The target is a bacterial non-specific lipid-transfer protein.

Target sequence: MRVLASVLQTGSDRPADALERHLVRLGAANAYEQAGVGPEDISVAEVHDATAIGEIIQSEVLGLCPAGEGGPMAERGETRIGGRIPINPSGGLESKGHPIGATGLGQIFELVAQLRGEAGARQVEGARIAIAENGGGLRGVEEAVACITLLGR

Starting minibinder sequence: SKRRILREQRRLHREFKREVRYWKKNLSKTPEKDIQREMQRFLTRQMQLFAEFIKDPDDGDVTDEDLEELEEMMDSFQDDFAELAILANQ

The structures and binding effects described here are computed, and would take experiments to confirm.

The first trial makes the swap Leu43Ile in helix 2 of the binder, where leucine rests against the target's Leu8. The variant is predicted to engage the target less strongly than the starting design, which remains the running best. It has no reliable bound pose, so its contacts cannot be read. One possibility is that isoleucine, which branches next to the backbone, fits this helical site less comfortably.

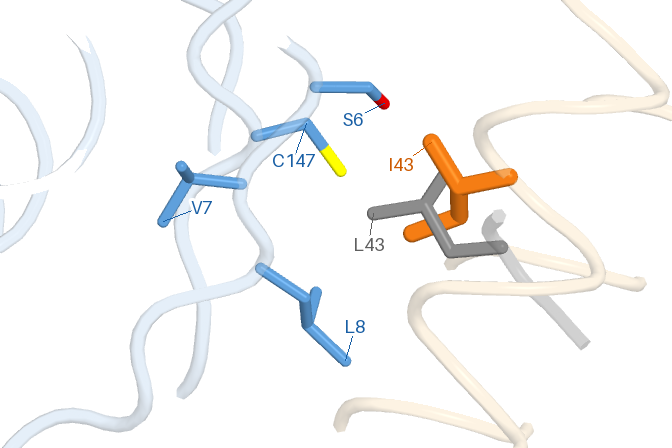
Leu43Ile, with the old side chain in gray, the new one in orange, and target residues Ser6, Val7, Leu8 and Cys147 in blue. Here and below, any dashes link polar atoms that lie close in one sampled model; the text follows the consensus of the predictions, so the two can differ.

Gln40Tyr, a turn earlier in the same helix, replaces a glutamine that hydrogen-bonds to the backbone of the target's Leu8. This variant is expected to bind worse and is set aside. Its placement on the target is uncertain, but a rigid aromatic ring probably cannot put a polar group where the glutamine amide meets that backbone.

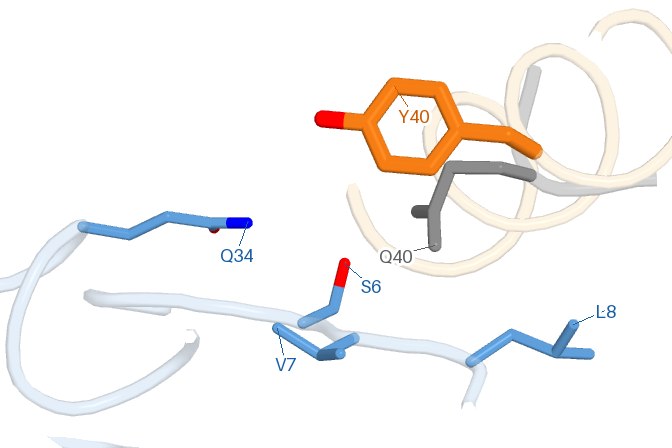
Gln40Tyr, laid onto the earlier design's pose, with target residues Ser6, Val7, Leu8 and Gln34.

In binder helix 3, Gln78Met replaces a glutamine that hydrogen-bonds to the target's Asn134. The computed verdict is a large improvement in binding, and the variant becomes the running best. Met78 packs against target residues Asn134, Gly135 and Cys147. Elsewhere, the binder's Gln36 gains a hydrogen bond to target Thr10, while its Met39 and Phe81 pick up target Leu8 and Cys147, respectively. A flexible, nonpolar side chain seems to suit this patch of strands better than an amide, and may help both helices settle onto it.

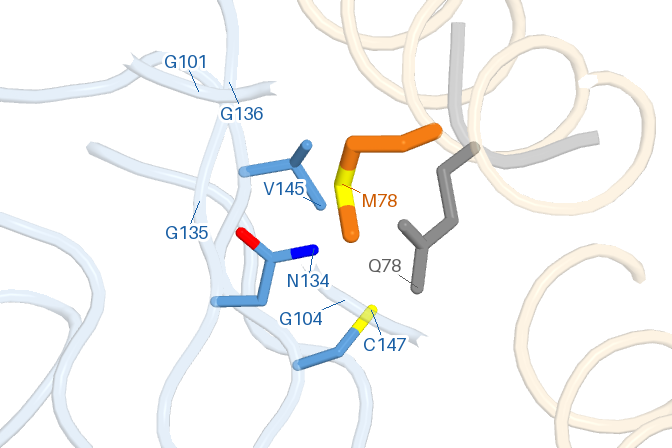
Gln78Met among target residues including Asn134, Gly135 and Cys147.

Gln40Arg changes a binder glutamine that now hydrogen-bonds to the backbone of target Ser6 and Leu8 and lies against Val7. Modeling suggests that the binder loses a great deal of affinity, so glutamine stays. No dependable pose emerges with arginine. An amide can both donate and accept hydrogen bonds along a strand, whereas the longer, charged arginine side chain only donates. Together with the tyrosine result, this suggests that the site needs the amide's particular geometry.

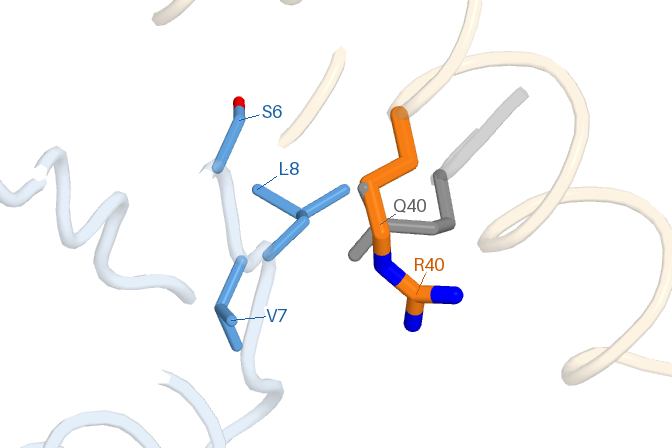
Gln40Arg beside target residues Ser6, Val7 and Leu8.

The swap Met47Leu alters a residue in binder helix 2 that packs against the target's Ser6. The variant is predicted to engage the target far less strongly than the running best and is dropped. Leu47 only grazes target Val3, Ser6 and Thr149. The binder's Leu43 also loses target Val7, although its Asp75 gains contact with target Gly101. The shorter, branched leucine probably lacks the reach that lets methionine lie along the strand.

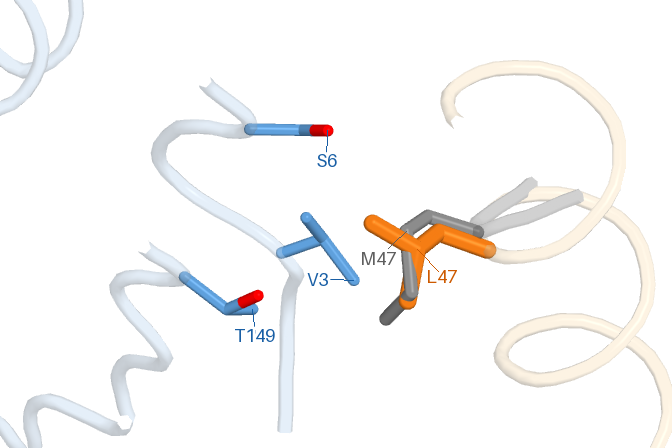
Met47Leu with target residues Val3, Ser6 and Thr149.

Phe81Ala removes a ring from binder helix 3 that touches the target's Leu8, Val145 and Cys147. The variant binds better in the model and becomes the running best, carrying Gln78Met/Phe81Ala. Of those contacts, Ala81 keeps only Val145, while the binder's Phe77 now reaches target Leu8. The ring may have been crowding the interface, so that a small residue lets its neighbors fit better.

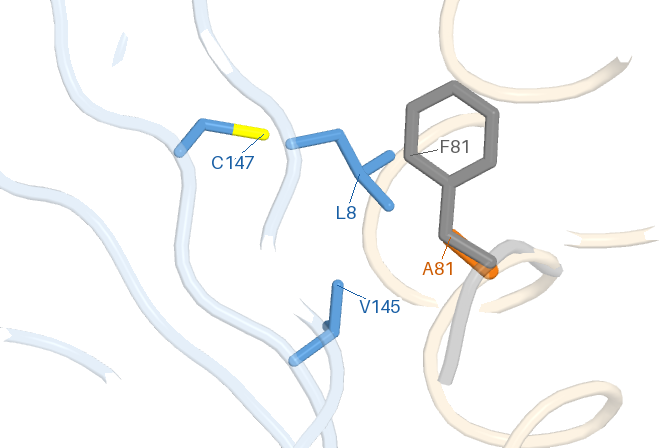
Phe81Ala with target residues Leu8, Val145 and Cys147.

Met39Ala shortens a side chain in binder helix 2 that leans on the target's Leu8. The predicted effect is impaired binding, and methionine is kept. Alanine scarcely reaches that leucine, and the likely cost is lost nonpolar packing with no new contact to make up for it.

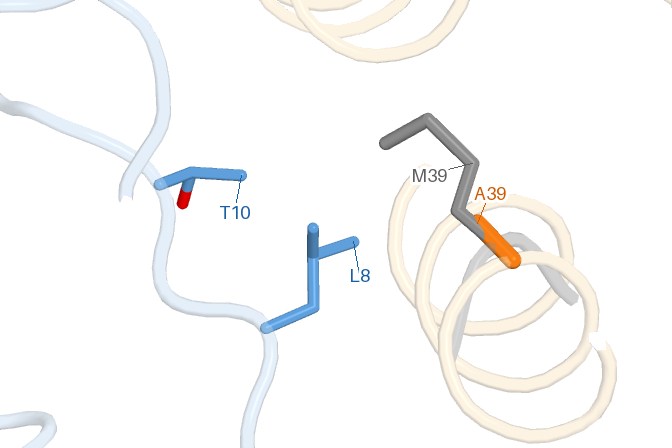
Met39Ala near target residues Leu8 and Thr10.

Leu43Phe puts a ring where the binder's leucine contacts target Val7, Leu8 and Cys147. Modeling suggests that the binder retains about the same affinity, and the running best is unchanged. Phe43 keeps those contacts and adds target Ser6, to which the binder's Thr44 also forms a hydrogen bond. The site appears to have room for a larger hydrophobic residue, though the added contacts bring no clear benefit.

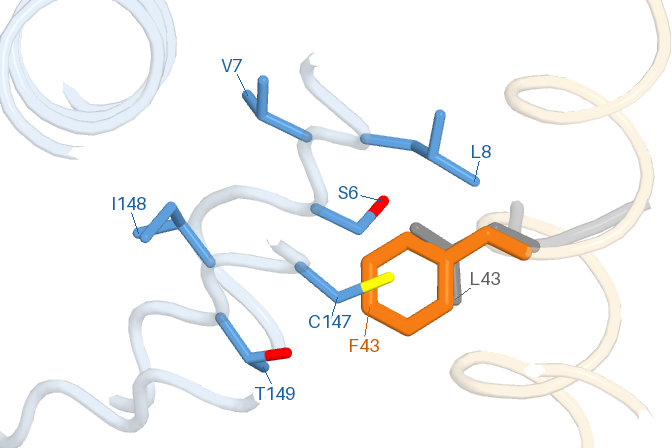
Leu43Phe with target residues including Ser6, Val7, Leu8 and Cys147.

Near the end of binder helix 3, Asn89His replaces an asparagine that hydrogen-bonds to and packs against the target's Arg139. The variant is predicted to engage the target about as strongly as the running best and is not carried forward. Histidine preserves both interactions and adds a hydrogen bond to target Asp13. The binder's Phe50 gains target Phe109, while its Met74 loses target Gly104. These changes may offset one another, or the new bond may be worth little in competition with water.

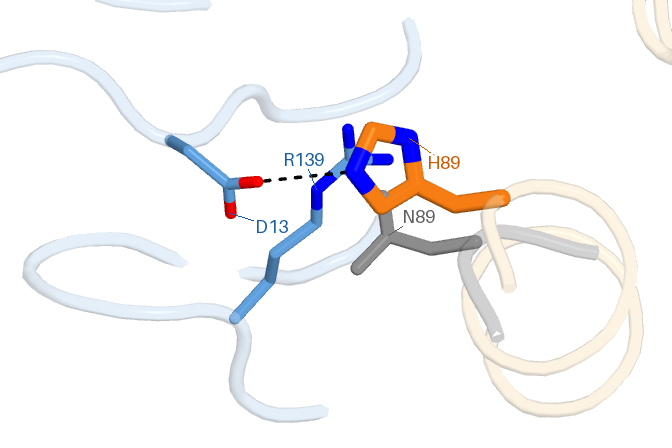
Asn89His with target residues Asp13 and Arg139.

Glu32Gly removes a side chain in binder helix 2 that only brushes the target's Thr10 and Arg139. The variant is expected to bind about as well, and glutamate stays. Glycine makes no lasting contact with the target, which suggests that the glutamate contributes little in this design.

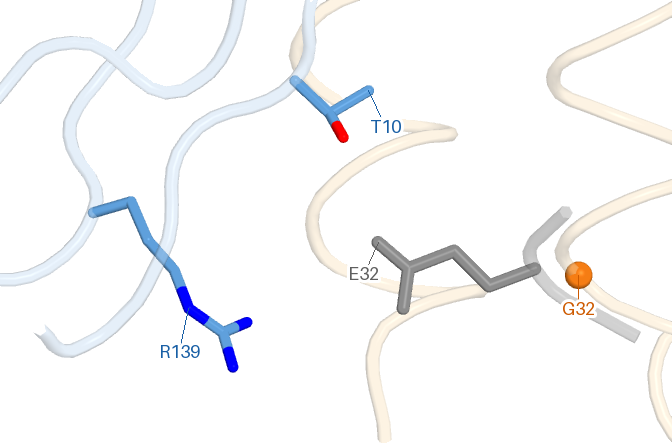
Glu32Gly near target residues Thr10 and Arg139.

Leu43Ala trims the binder leucine that sits against target Val7, Leu8 and Cys147. The computed verdict is weaker binding, so the swap is dropped. Ala43 reaches only Leu8, although the binder's Gln40 gains packing on that residue and its Met47 on target Ile108 and Thr149. With phenylalanine tolerated and isoleucine disfavored, position 43 seems to need hydrophobic bulk without branching next to the backbone.

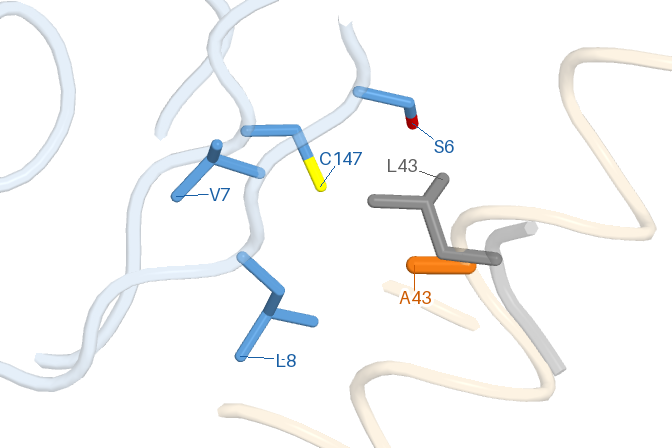
Leu43Ala with target residues Ser6, Val7, Leu8 and Cys147.

Phe53Gly takes from binder helix 2 a ring in only light contact with the target's Phe109. Modeling suggests that the binder loses affinity, and phenylalanine is retained. Glycine has no stable target contact, and interactions shift farther along the helix. The binder's Gln40 loses its bond to the backbone of target Ser6, its Leu43 leaves target Val7, and its Met47 leaves target Ser6. In exchange, binder Thr44 hydrogen-bonds to that serine and binder Gln40 packs against target Leu8. The ring may support the binder's own fold, or glycine may loosen the helix.

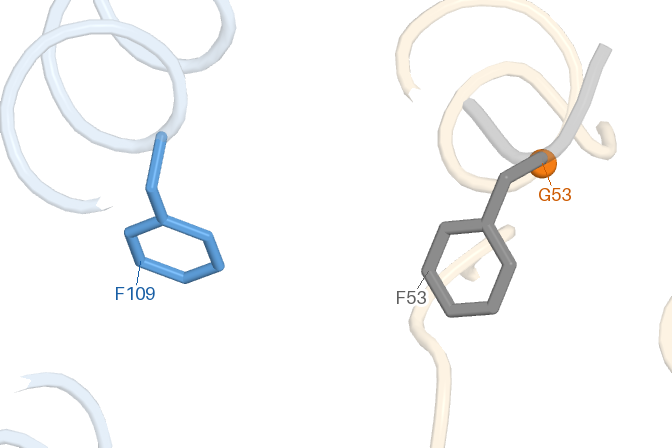
Phe53Gly beside target residue Phe109.

Glu68Arg reverses the charge of a residue in binder helix 3 that has no consistent contact with the target. The variant is predicted to engage the target about as strongly as the running best, which stays in place. Arginine finds no steady partner either, so the charge here probably matters little to the interface.

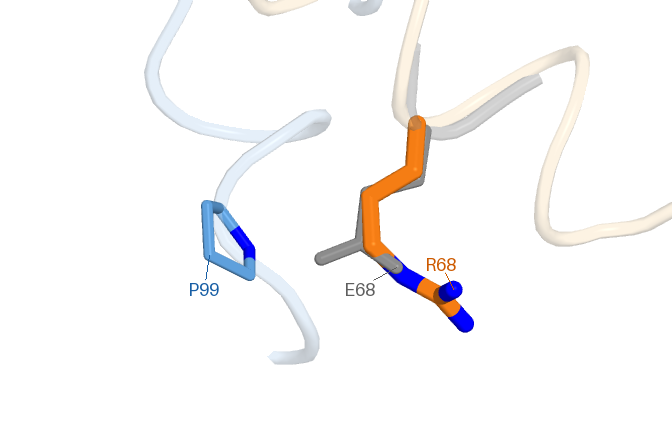
Glu68Arg shown with target residue Pro99.

Phe77Trp enlarges the ring in binder helix 3 that rests on the target's Leu8. The variant binds worse in the model and is set aside. Trp77 touches both Leu8 and Cys147 of the target, and the binder's Ala82 gains target Gly136. However, binder Met74 loses target Gly104 and binder Ala81 loses target Val145. The larger ring may nudge the helix out of its preferred seat.

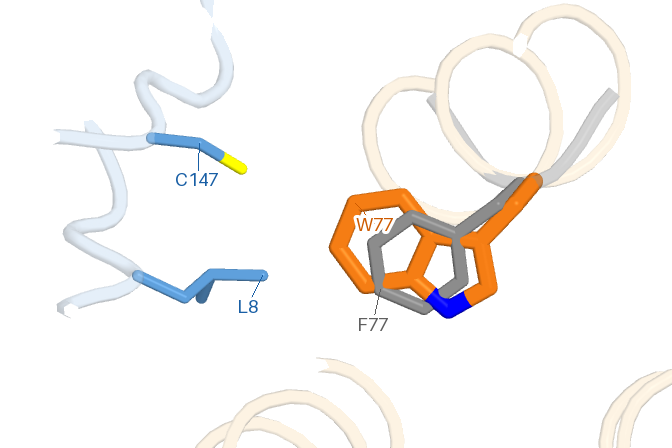
Phe77Trp with target residues Leu8 and Cys147.

Met74Leu changes a residue in binder helix 3 that lies against Gly104 and Leu105 in a target helix. The predicted verdict is impairment, so methionine remains. Leucine touches the same residues, and the contacts do not explain the difference.

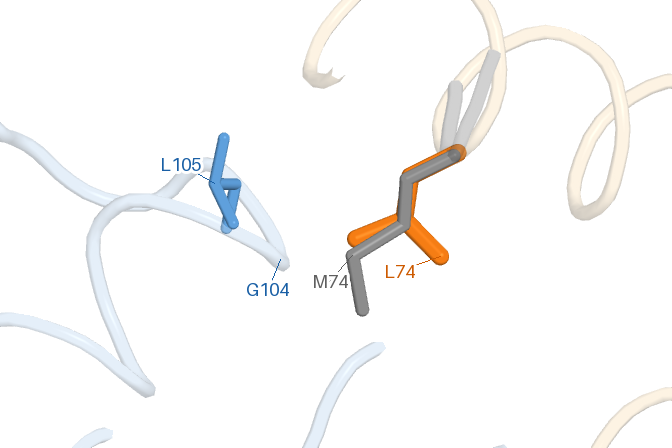
Met74Leu with target residues Gly104 and Leu105.

Lys55Asn, at the end of binder helix 2, replaces a lysine that just skims the target's Met1 and Arg116. Modeling suggests that the binder gains affinity, and this variant becomes the running best. Asn55 hydrogen-bonds to the backbone of target Met1, while the binder's Met78 and Ala85 lose their packing on target Asn134 and Thr10, respectively. A short amide may anchor this end of the helix better than a mobile lysine, and removing a positive charge near target Arg116 could also help.

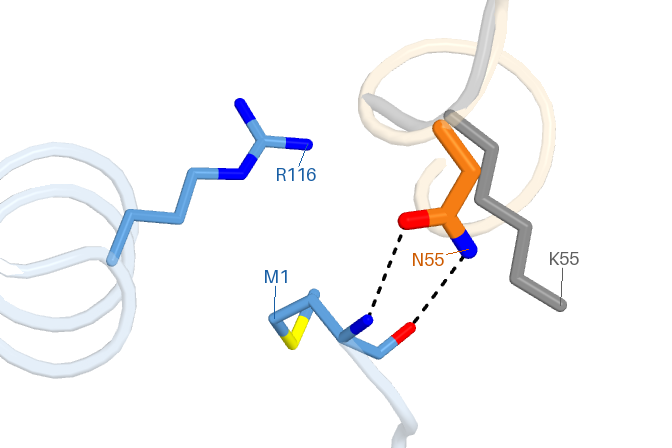
Lys55Asn with target residues Met1 and Arg116.

The best design overall is Lys55Asn/Gln78Met/Phe81Ala. It is predicted to bind far better than the starting design, and its interface is modeled with confidence.

Final sequence: SKRRILREQRRLHREFKREVRYWKKNLSKTPEKDIQREMQRFLTRQMQLFAEFINDPDDGDVTDEDLEELEEMMDSFMDDAAELAILANQ

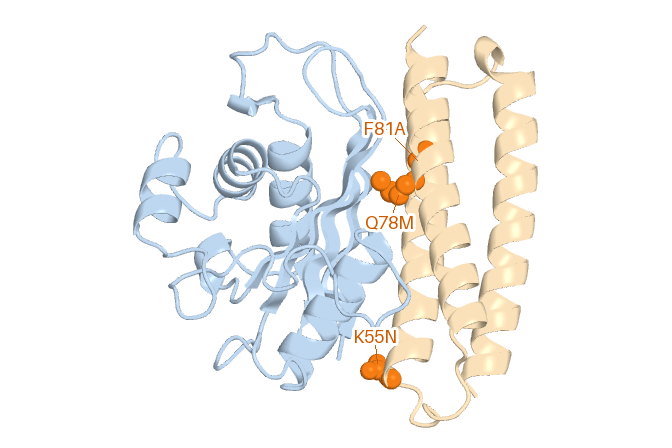
The whole final complex, with the target in pale blue, the binder in pale orange, and the side chains changed by Lys55Asn/Gln78Met/Phe81Ala as orange spheres.

The predictions favor a binder that covers the target's strands around Leu8 and Cys147 with well-fitted nonpolar side chains. On binder helix 2, that means methionine at 39 and 47 and leucine or phenylalanine at 43. On helix 3, it means phenylalanine at 77, a small residue at 81 and methionine at 78, the swap with the largest predicted gain. The binder's Phe50, Ile54 and Met74 extend this cover over the target helix bearing Leu105 and Phe109, though positions 50 and 54 are untested. The favored polar anchors are amides that reach the target's backbone, namely binder Gln40 and Asn55. Binder positions 32, 68 and 89 tolerate the swaps tried, even though Glu32 forms a salt bridge with target Arg139 in the final model.

On the binder, the predictions argue against tyrosine or arginine at 40, isoleucine at 43, alanine at 39 or 43, leucine at 47 or 74, tryptophan at 77, and glycine at 53. They favor side chains of the right reach and shape for each site, and added bulk or extra contacts alone are no assurance of a gain.